Side-chain swaps in an antibody Fv against a DUF1737 domain-containing protein

Target, DUF1737 domain-containing protein: MTDHEVRRSEPPEGMPRYRVLTGPDDASFCHRVSEMLDLGYTLHEGPSVTFDGETVIVAQAVVWAGTSE

Starting Fv, with heavy (HC) and light (LC) chains each numbered sequentially: VH: QVQLQQPGAELVRPGASVKLSCKASGYTFTSYAINWFKQRPDQGLEWIGRIYFRTGRIHYNQKFKDKAILTVDRSSSTAYMQLSSLTSEDSAVYYCTRGVYDDNGGSAPAYWGQGTSVTVSS VL: DVVMTQTPLSLPVSLGDQASISCRSSQTVLDSDGNNLLHWYLQKPGQSPKLLIYKVSNRASGVPDRFSGSGSGTDFTLKISRVEAEDLGVYFCSQNTYTSVTFGGGTKLEIK

Backbone model:
Amino acid sequence: MTDHEVRRSEPPEGMPRYRVLTGPDDASFCHRVSEMLDLGYTLHEGPSVTFDGETVIVAQAVVWAGTSE
Amino acid sequence: QVQLQQPGAELVRPGASVKLSCKASGYTFTSYAINWFKQRPDQGLEWIGRIYFRTGRIHYNQKFKDKAILTVDRSSSTAYMQLSSLTSEDSAVYYCTRGVYDDNGGSAPAYWGQGTSVTVSS
Amino acid sequence: DVVMTQTPLSLPVSLGDQASISCRSSQTVLDSDGNNLLHWYLQKPGQSPKLLIYKVSNRASGVPDRFSGSGSGTDFTLKISRVEAEDLGVYFCSQNTYTSVTFGGGTKLEIK
Repeated sequence: MTDHEVRRSEPPEGMPRYRVLTGPDDASFCHRVSEMLDLGYTLHEGPSVTFDGETVIVAQAVVWAGTSE
Repeated sequence: QVQLQQPGAELVRPGASVKLSCKASGYTFTSYAINWFKQRPDQGLEWIGRIYFRTGRIHYNQKFKDKAILTVDRSSSTAYMQLSSLTSEDSAVYYCTRGVYDDNGGSAPAYWGQGTSVTVSS
Repeated sequence: DVVMTQTPLSLPVSLGDQASISCRSSQTVLDSDGNNLLHWYLQKPGQSPKLLIYKVSNRASGVPDRFSGSGSGTDFTLKISRVEAEDLGVYFCSQNTYTSVTFGGGTKLEIK
């Protein structure tokens, strides 16, 4: 399995290797980021925060780096 | 094509344990999670938990955390669920599932094993 | 936990009829990206559940376009425009979030 895992570590079908997640500053966003980590994504940089005039929006980049790391 | 193979039936005695298997084929196993569900005729479908192959991370339904243990064997592409201290309440069909995703993430259980019918009887 | 309530419990139809099944959640089922994590399944006798619709209105692969889903907030609907014999069975709605997965009690679609 090690050889297959290293050579064929791709995200789930339909999901990109790179994604910027956005959402409200609350538990639902944290849960979404946490699931990406559980699947095997890694964080890219710290989160970014903005205000759209009504709500706080948080953004977090995640990347699928594979098993070779 | 995606397949999840489960044994059809298990007959077990009260107080014993059973280890149910779910062998995956037709996709890259390490990129997905496996969810487990219990179905009884009078109580519908209940979620037991989810295990992620790549990281080994496990989420249990609190109702089942002292009943079920989820594991994976990456070398055989097989997920397992061990049920302990069996009683008649554990008699049910147990399904393993794999989700589908879109580019926004999130999953719905889309591929279901055929289910294992567990019968607990003395 | 999020309670999913389906109506009706039994839905007798003639072939070719339109069918409509309702699902109500006890709370909103939104993910952080604004999607409702609400799905529909069909379970035929002796078979495992089959995914029909995910995230309210997206048809799963191979599901005919006579199946459609709609809804928002806590109220969701599955419609079948022309019921065929292969559509008979029990329909479940479901929500699945990071921490919880729950199902409705089911709606049996059957020939009258």

All structures and changes in binding described here are computational predictions, and none has been checked by measurement.

1. HC S31H + HC Y32F is expected to reduce affinity, so the starting design remains the incumbent. Histidine keeps serine's hydrogen bond to the target E10 backbone and its contact with target P12 and W64. Phenylalanine still rests on target P12 but has no hydroxyl to bond to the target E13 backbone. That missing bond may explain the loss, although the swaps are not tested separately.

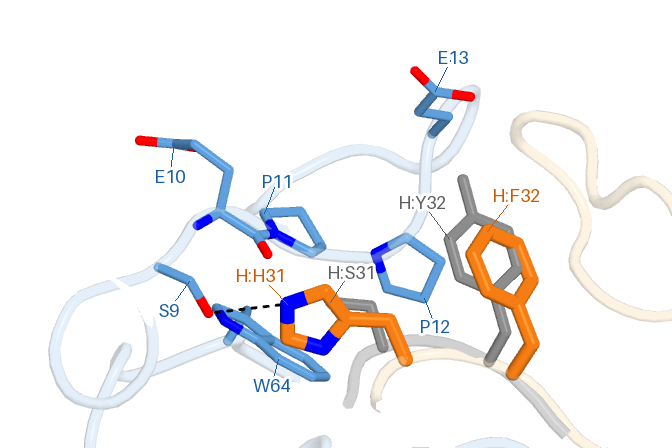
HC S31H + HC Y32F near target E10, P12, E13 and W64, with old side chains gray, new ones orange and target residues blue. These views use one predicted model apiece and draw its polar contacts as dashes; the text goes by what most predictions agree on, which may be fewer bonds.

2. HC Y52I + HC G105N gives a large predicted loss. HC Y52 hydrogen-bonds to target E35 and lies against helix residues E35, D38 and L39, while HC G105 only grazes target M15 and R19. The candidate cannot be placed reliably, so its contacts are unknown. Isoleucine lacks both ring and hydroxyl, and replacing glycine may restrict CDR-H3.

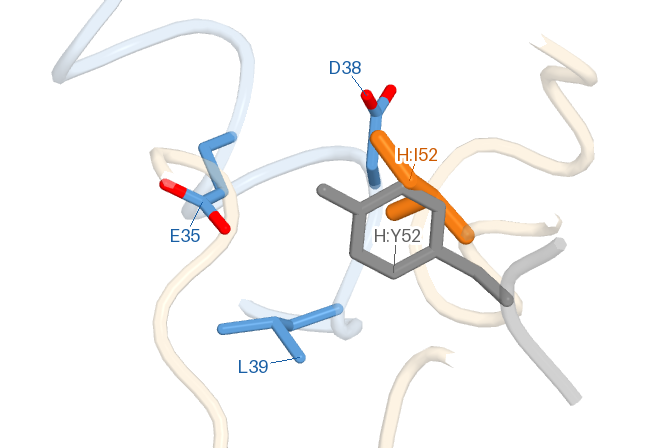
HC Y52I overlaid on the incumbent's pose, with target E35, D38 and L39.

3. HC S31V + HC G105R is a poorer predicted binder. Valine touches target P11, P12 and W64 but loses the bond to the E10 backbone, and arginine finds no steady partner. Nearby, HC D103 gains a salt bridge to target R19, while backbone bonds from HC D103 to target G14 and HC N104 to target R32 disappear. The new contacts apparently do not repay those lost.

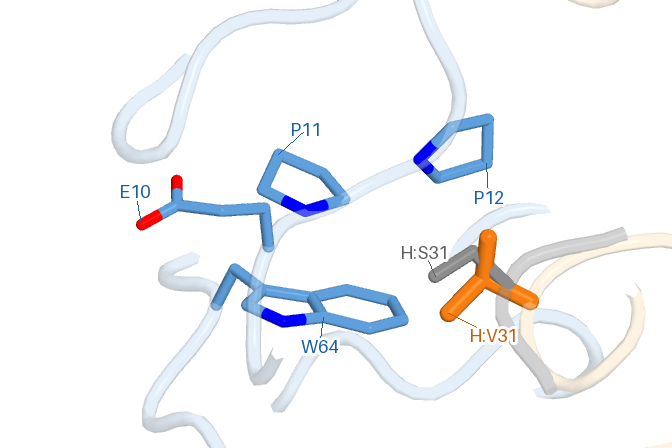
HC S31V beside target E10, P11, P12 and W64.

4. HC D103P + HC N104R is predicted to be deleterious. The original CDR-H3 pair hydrogen-bonds to target G14, R19 and R32, largely through its own backbone. The replacements merely brush the target around R19. Proline has no amide hydrogen and limits backbone geometry, so it may reshape the loop, though the long arginine could also contribute.

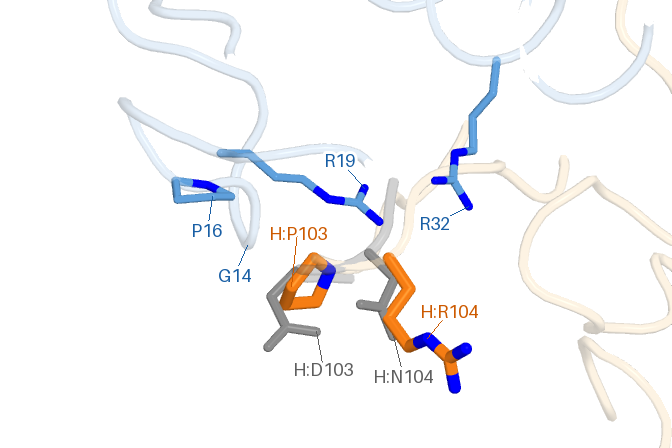
HC D103P + HC N104R with target G14, P16, R19 and R32.

5. HC R54E + HC T55I is expected to reduce affinity sharply. In CDR-H2, HC R54 bonds to target S9 and leans on target G40 and W64, while HC T55 bonds to the target D38 backbone. No dependable pose emerges for the candidate. Glutamate reverses the charge near an acidic stretch of the target and isoleucine removes a hydroxyl, either of which could be costly.

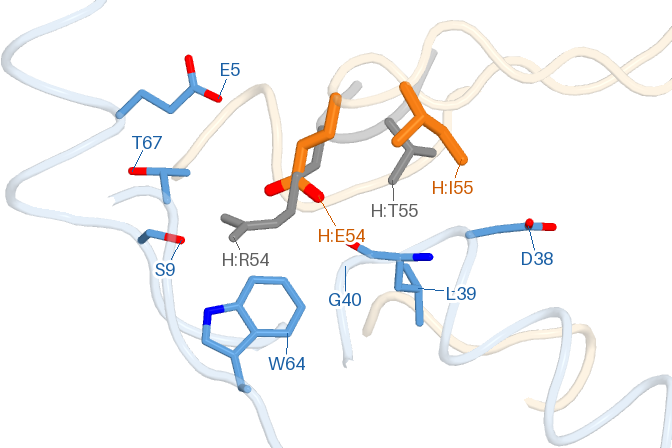
HC R54E + HC T55I overlaid on the incumbent's pose, near target S9, D38, G40 and W64.

6. A large predicted loss follows HC S31Y + LC T99I. The small HC S31 sits against the target loop at E10 and P12, whereas LC T99 hardly reaches target H31. Tyrosine may be too bulky for the serine's place, but the candidate's position is too uncertain to establish this.

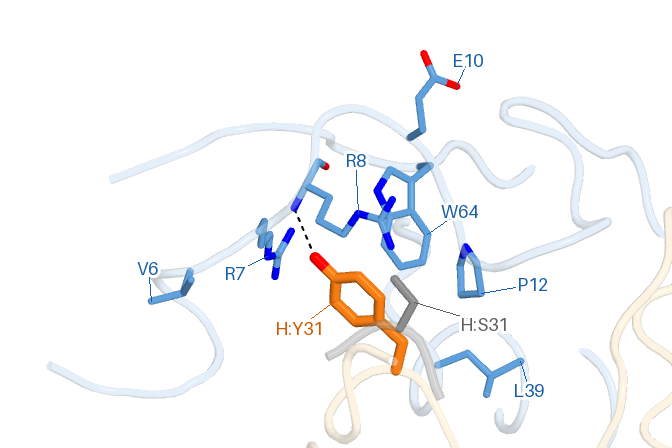
HC S31Y among target R8, E10, P12 and W64.

7. HC Y32V + LC Y98N is a far poorer predicted binder. HC Y32 contacts target P12 and the E13 backbone. LC Y98 lies along the target helix at H31, S34 and E35 and bonds to D38. The new contacts cannot be assigned, but the shorter side chains probably match neither the surface nor the reach of tyrosine.

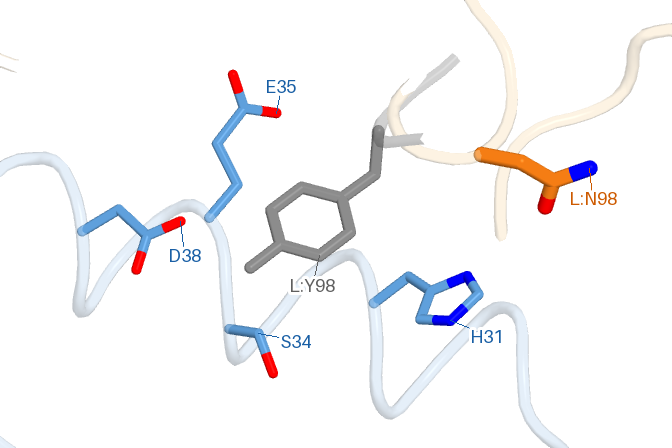
LC Y98N overlaid on the incumbent's pose, with target H31, S34, E35 and D38.

8. HC Y52K + HC T55R is predicted to be strongly deleterious. Positive charges might seem suited to target E35 and D38, yet the candidate has no trustworthy pose. The swaps remove the ring lying on this helix and the threonine bonded to its backbone, which suggests that complementary charge cannot replace a close fit here.

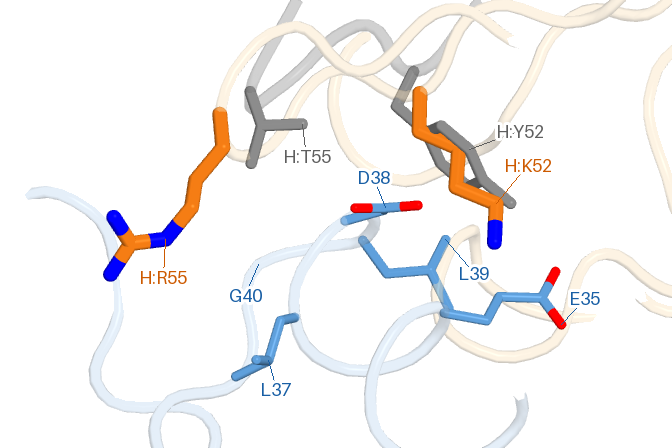
HC Y52K + HC T55R overlaid on the incumbent's pose, near target E35, D38 and L39.

9. HC R54K + LC D31Y is expected to enhance affinity and becomes the incumbent. Lysine preserves arginine's contacts with target S9, G40 and W64. Where aspartate only skimmed target R32, LC Y31 lies against R32 and E35 and hydrogen-bonds to E35. LC S32 also gains contact with target R32, and the LC T97 backbone bonds to target H31. In exchange, HC Y52 lets go of target E35, and HC S31 of target W64. Fuller LC coverage of the helix is a plausible cause, though neither swap is isolated.

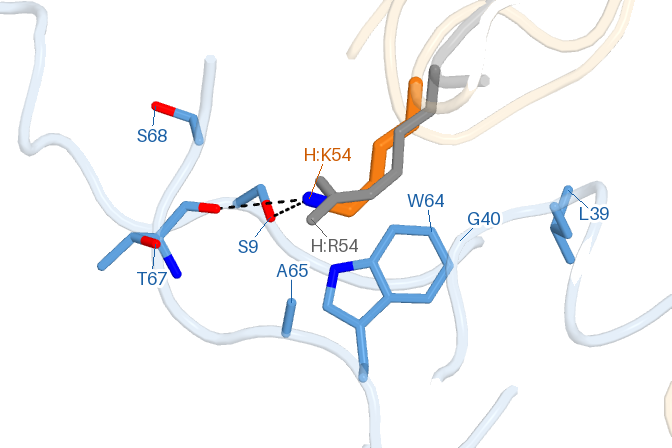
HC R54K with target S9, G40, W64 and A65.

10. HC Y52G + LC S32Y brings a large predicted loss against the new incumbent. Glycine deletes the side chain covering target D38 and L39, while tyrosine adds bulk where LC S32 nestles against target S28, F29 and R32. Without a reliable pose, a gap at one site and crowding at the other remain inferences.

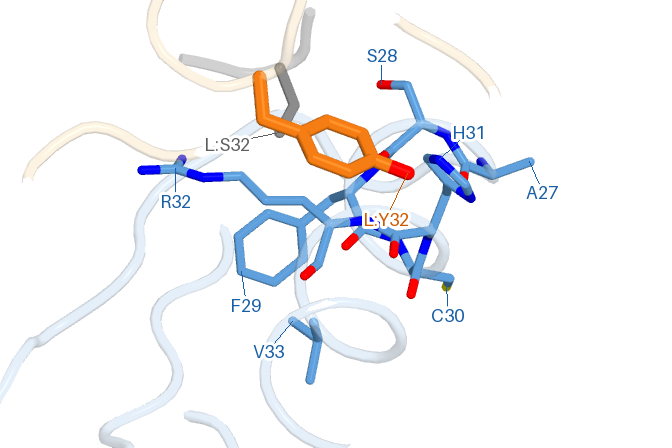
LC S32Y overlaid on the incumbent's pose, with target S28, F29 and R32.

11. HC S31L + HC Y101W is expected to reduce affinity greatly. HC S31 bonds to the target E10 backbone, and HC Y101 covers a nonpolar patch of target P12, M15 and L39. Leucine has no hydroxyl, and both replacements need more room. They may disturb the fit around target P12, but the candidate's placement is unresolved.

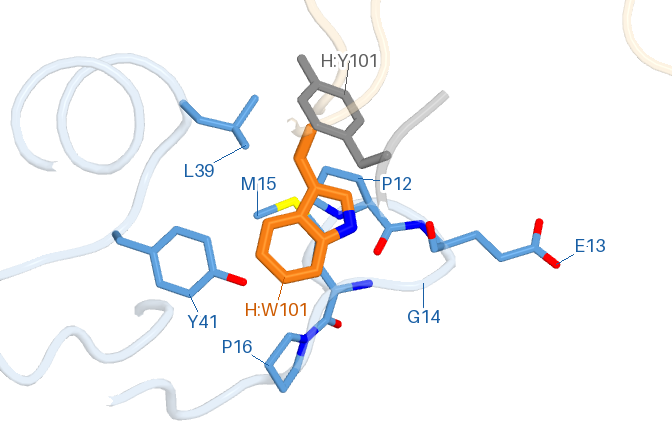
HC Y101W overlaid on the incumbent's pose, near target P12, M15 and L39.

12. HC D103E + HC N104T yields a predicted gain, and both swaps join the incumbent. Beforehand, HC D103 has a backbone bond to target G14 and a salt bridge to target R19; glutamate makes only glancing contact there. Threonine keeps the backbone bond to target R32 but drops asparagine's bond to target R19. The contacts do not explain this improvement.

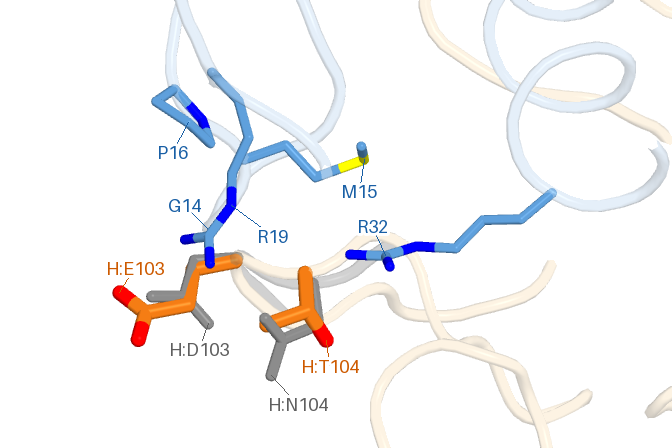
HC D103E + HC N104T with target G14, M15, P16, R19 and R32.

13. HC K54R + LC Y31D, which restores the starting residues at both sites, is a poorer predicted binder. Arginine adds contact with target L39 but loses the bond that lysine now makes to the target A65 backbone. Aspartate trades the bond to target E35 for a salt bridge to target R32, and LC D33 gains salt bridges to target R19 and R32. Meanwhile, LC S32 no longer rests against target R32, and LC T97 loses its bond to target H31. The result supports the pair from candidate 9 and shows that added salt bridges need not improve a design.

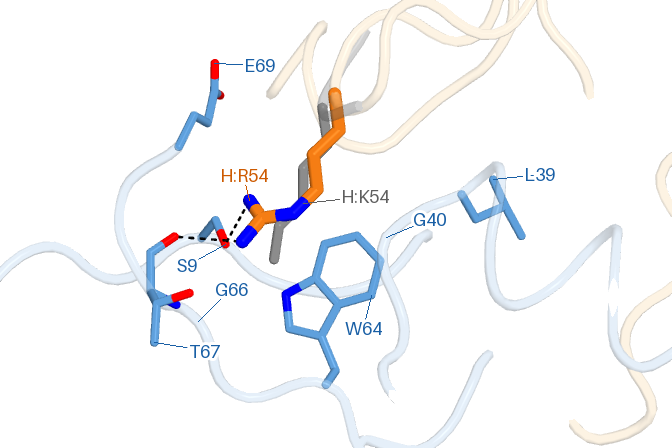
HC K54R beside target S9, L39, G40 and W64.

14. HC Y101E + LC S32R is predicted to be highly deleterious. No credible pose is found, but the incumbent suggests possible reasons. Glutamate puts a charge where the ring meets nonpolar target P12, M15 and L39. Arginine brings bulk and like charge to the spot where serine hydrogen-bonds to target R32.

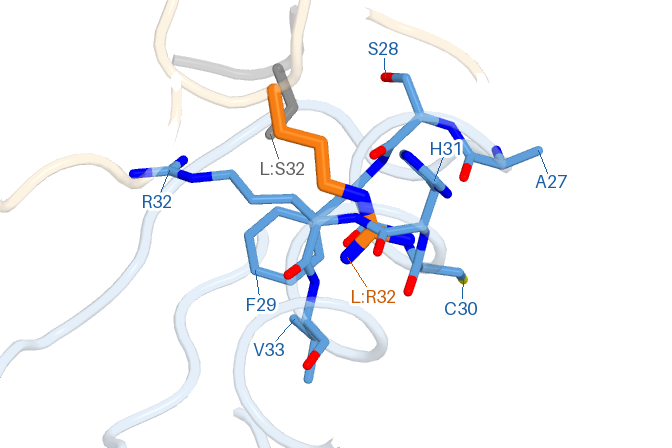
LC S32R overlaid on the incumbent's pose, with target S28, F29 and R32.

15. For HC Y101W + LC T97R, the predicted loss is large. Tryptophan keeps tyrosine's contacts and extends to target E35 and M36. LC R97, however, loses the backbone bond to target H31 and scarcely meets the target. HC K54 also loses its bond to target S9, and LC S32 its close fit with target F29 and R32, though the HC E103 backbone gains a bond to target R19. Either swap may unsettle the wider interface.

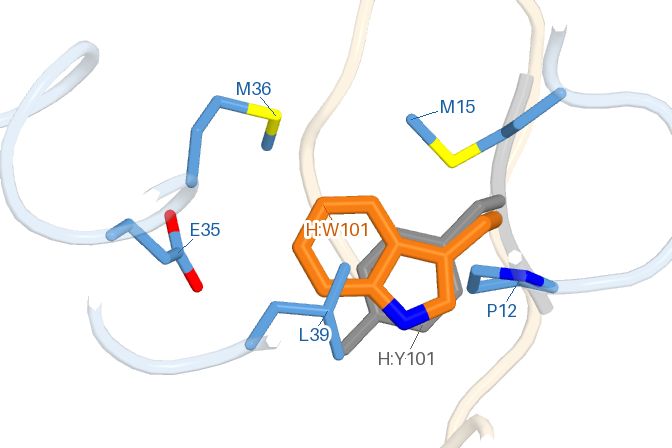
HC Y101W with target P12, M15, E35, M36 and L39.

16. HC S31E + LC Y31F is a much poorer predicted binder. The swaps remove hydroxyls from residues that bond to the target E10 backbone and to target E35, respectively. Glutamate may also be repelled by target E10 and E13. The candidate cannot be positioned with confidence, and the blame cannot be divided.

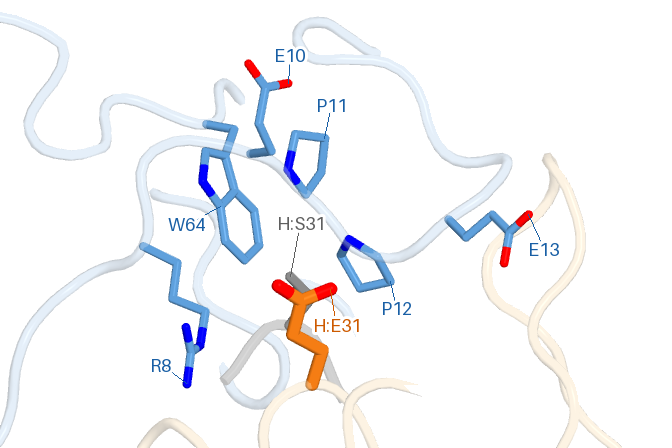
HC S31E near target E10, P12, E13 and W64.

The best design is candidate 12, carrying HC R54K + HC D103E + HC N104T + LC D31Y. It is a far better predicted binder than the starting Fv, and its interface is modelled with moderate confidence.

Final sequence: VH: QVQLQQPGAELVRPGASVKLSCKASGYTFTSYAINWFKQRPDQGLEWIGRIYFKTGRIHYNQKFKDKAILTVDRSSSTAYMQLSSLTSEDSAVYYCTRGVYDETGGSAPAYWGQGTSVTVSS VL: DVVMTQTPLSLPVSLGDQASISCRSSQTVLYSDGNNLLHWYLQKPGQSPKLLIYKVSNRASGVPDRFSGSGSGTDFTLKISRVEAEDLGVYFCSQNTYTSVTFGGGTKLEIK

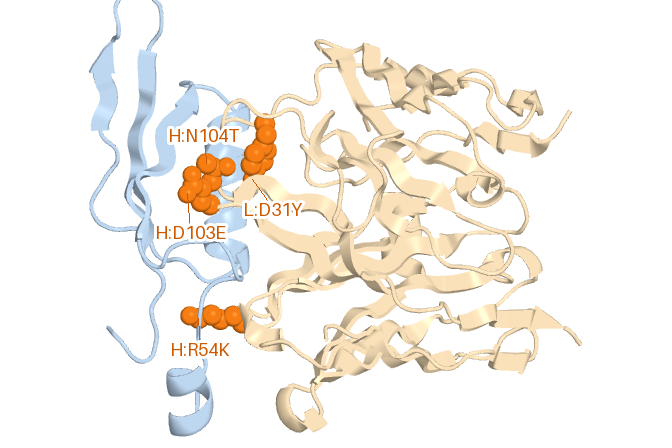
The final complex, with the target pale blue, the binder pale orange and side chains that differ from the start as orange spheres.

Because every swap comes paired, preferences at single positions are inferred. Along the target helix, the predictions favor tyrosine at LC 31 against target R32 and E35, a small serine at LC 32, and tyrosine at HC 52 over target D38 and L39. HC T55, HC R57 and HC H59 supply polar partners for target D38, while the backbones of LC T97 and HC T104 hold target H31 and R32.

On the target's loops, the predictions favor a small hydroxyl side chain at HC 31, tyrosines at HC 32 and HC 101 around target P12, and lysine at HC 54 near target S9 and W64. HC E103 is favored together with HC T104, for reasons the contacts leave open. The changes to avoid are replacing the interface tyrosines, enlarging HC S31 or LC S32, and introducing charge at the expense of a snug fit or an existing hydrogen bond.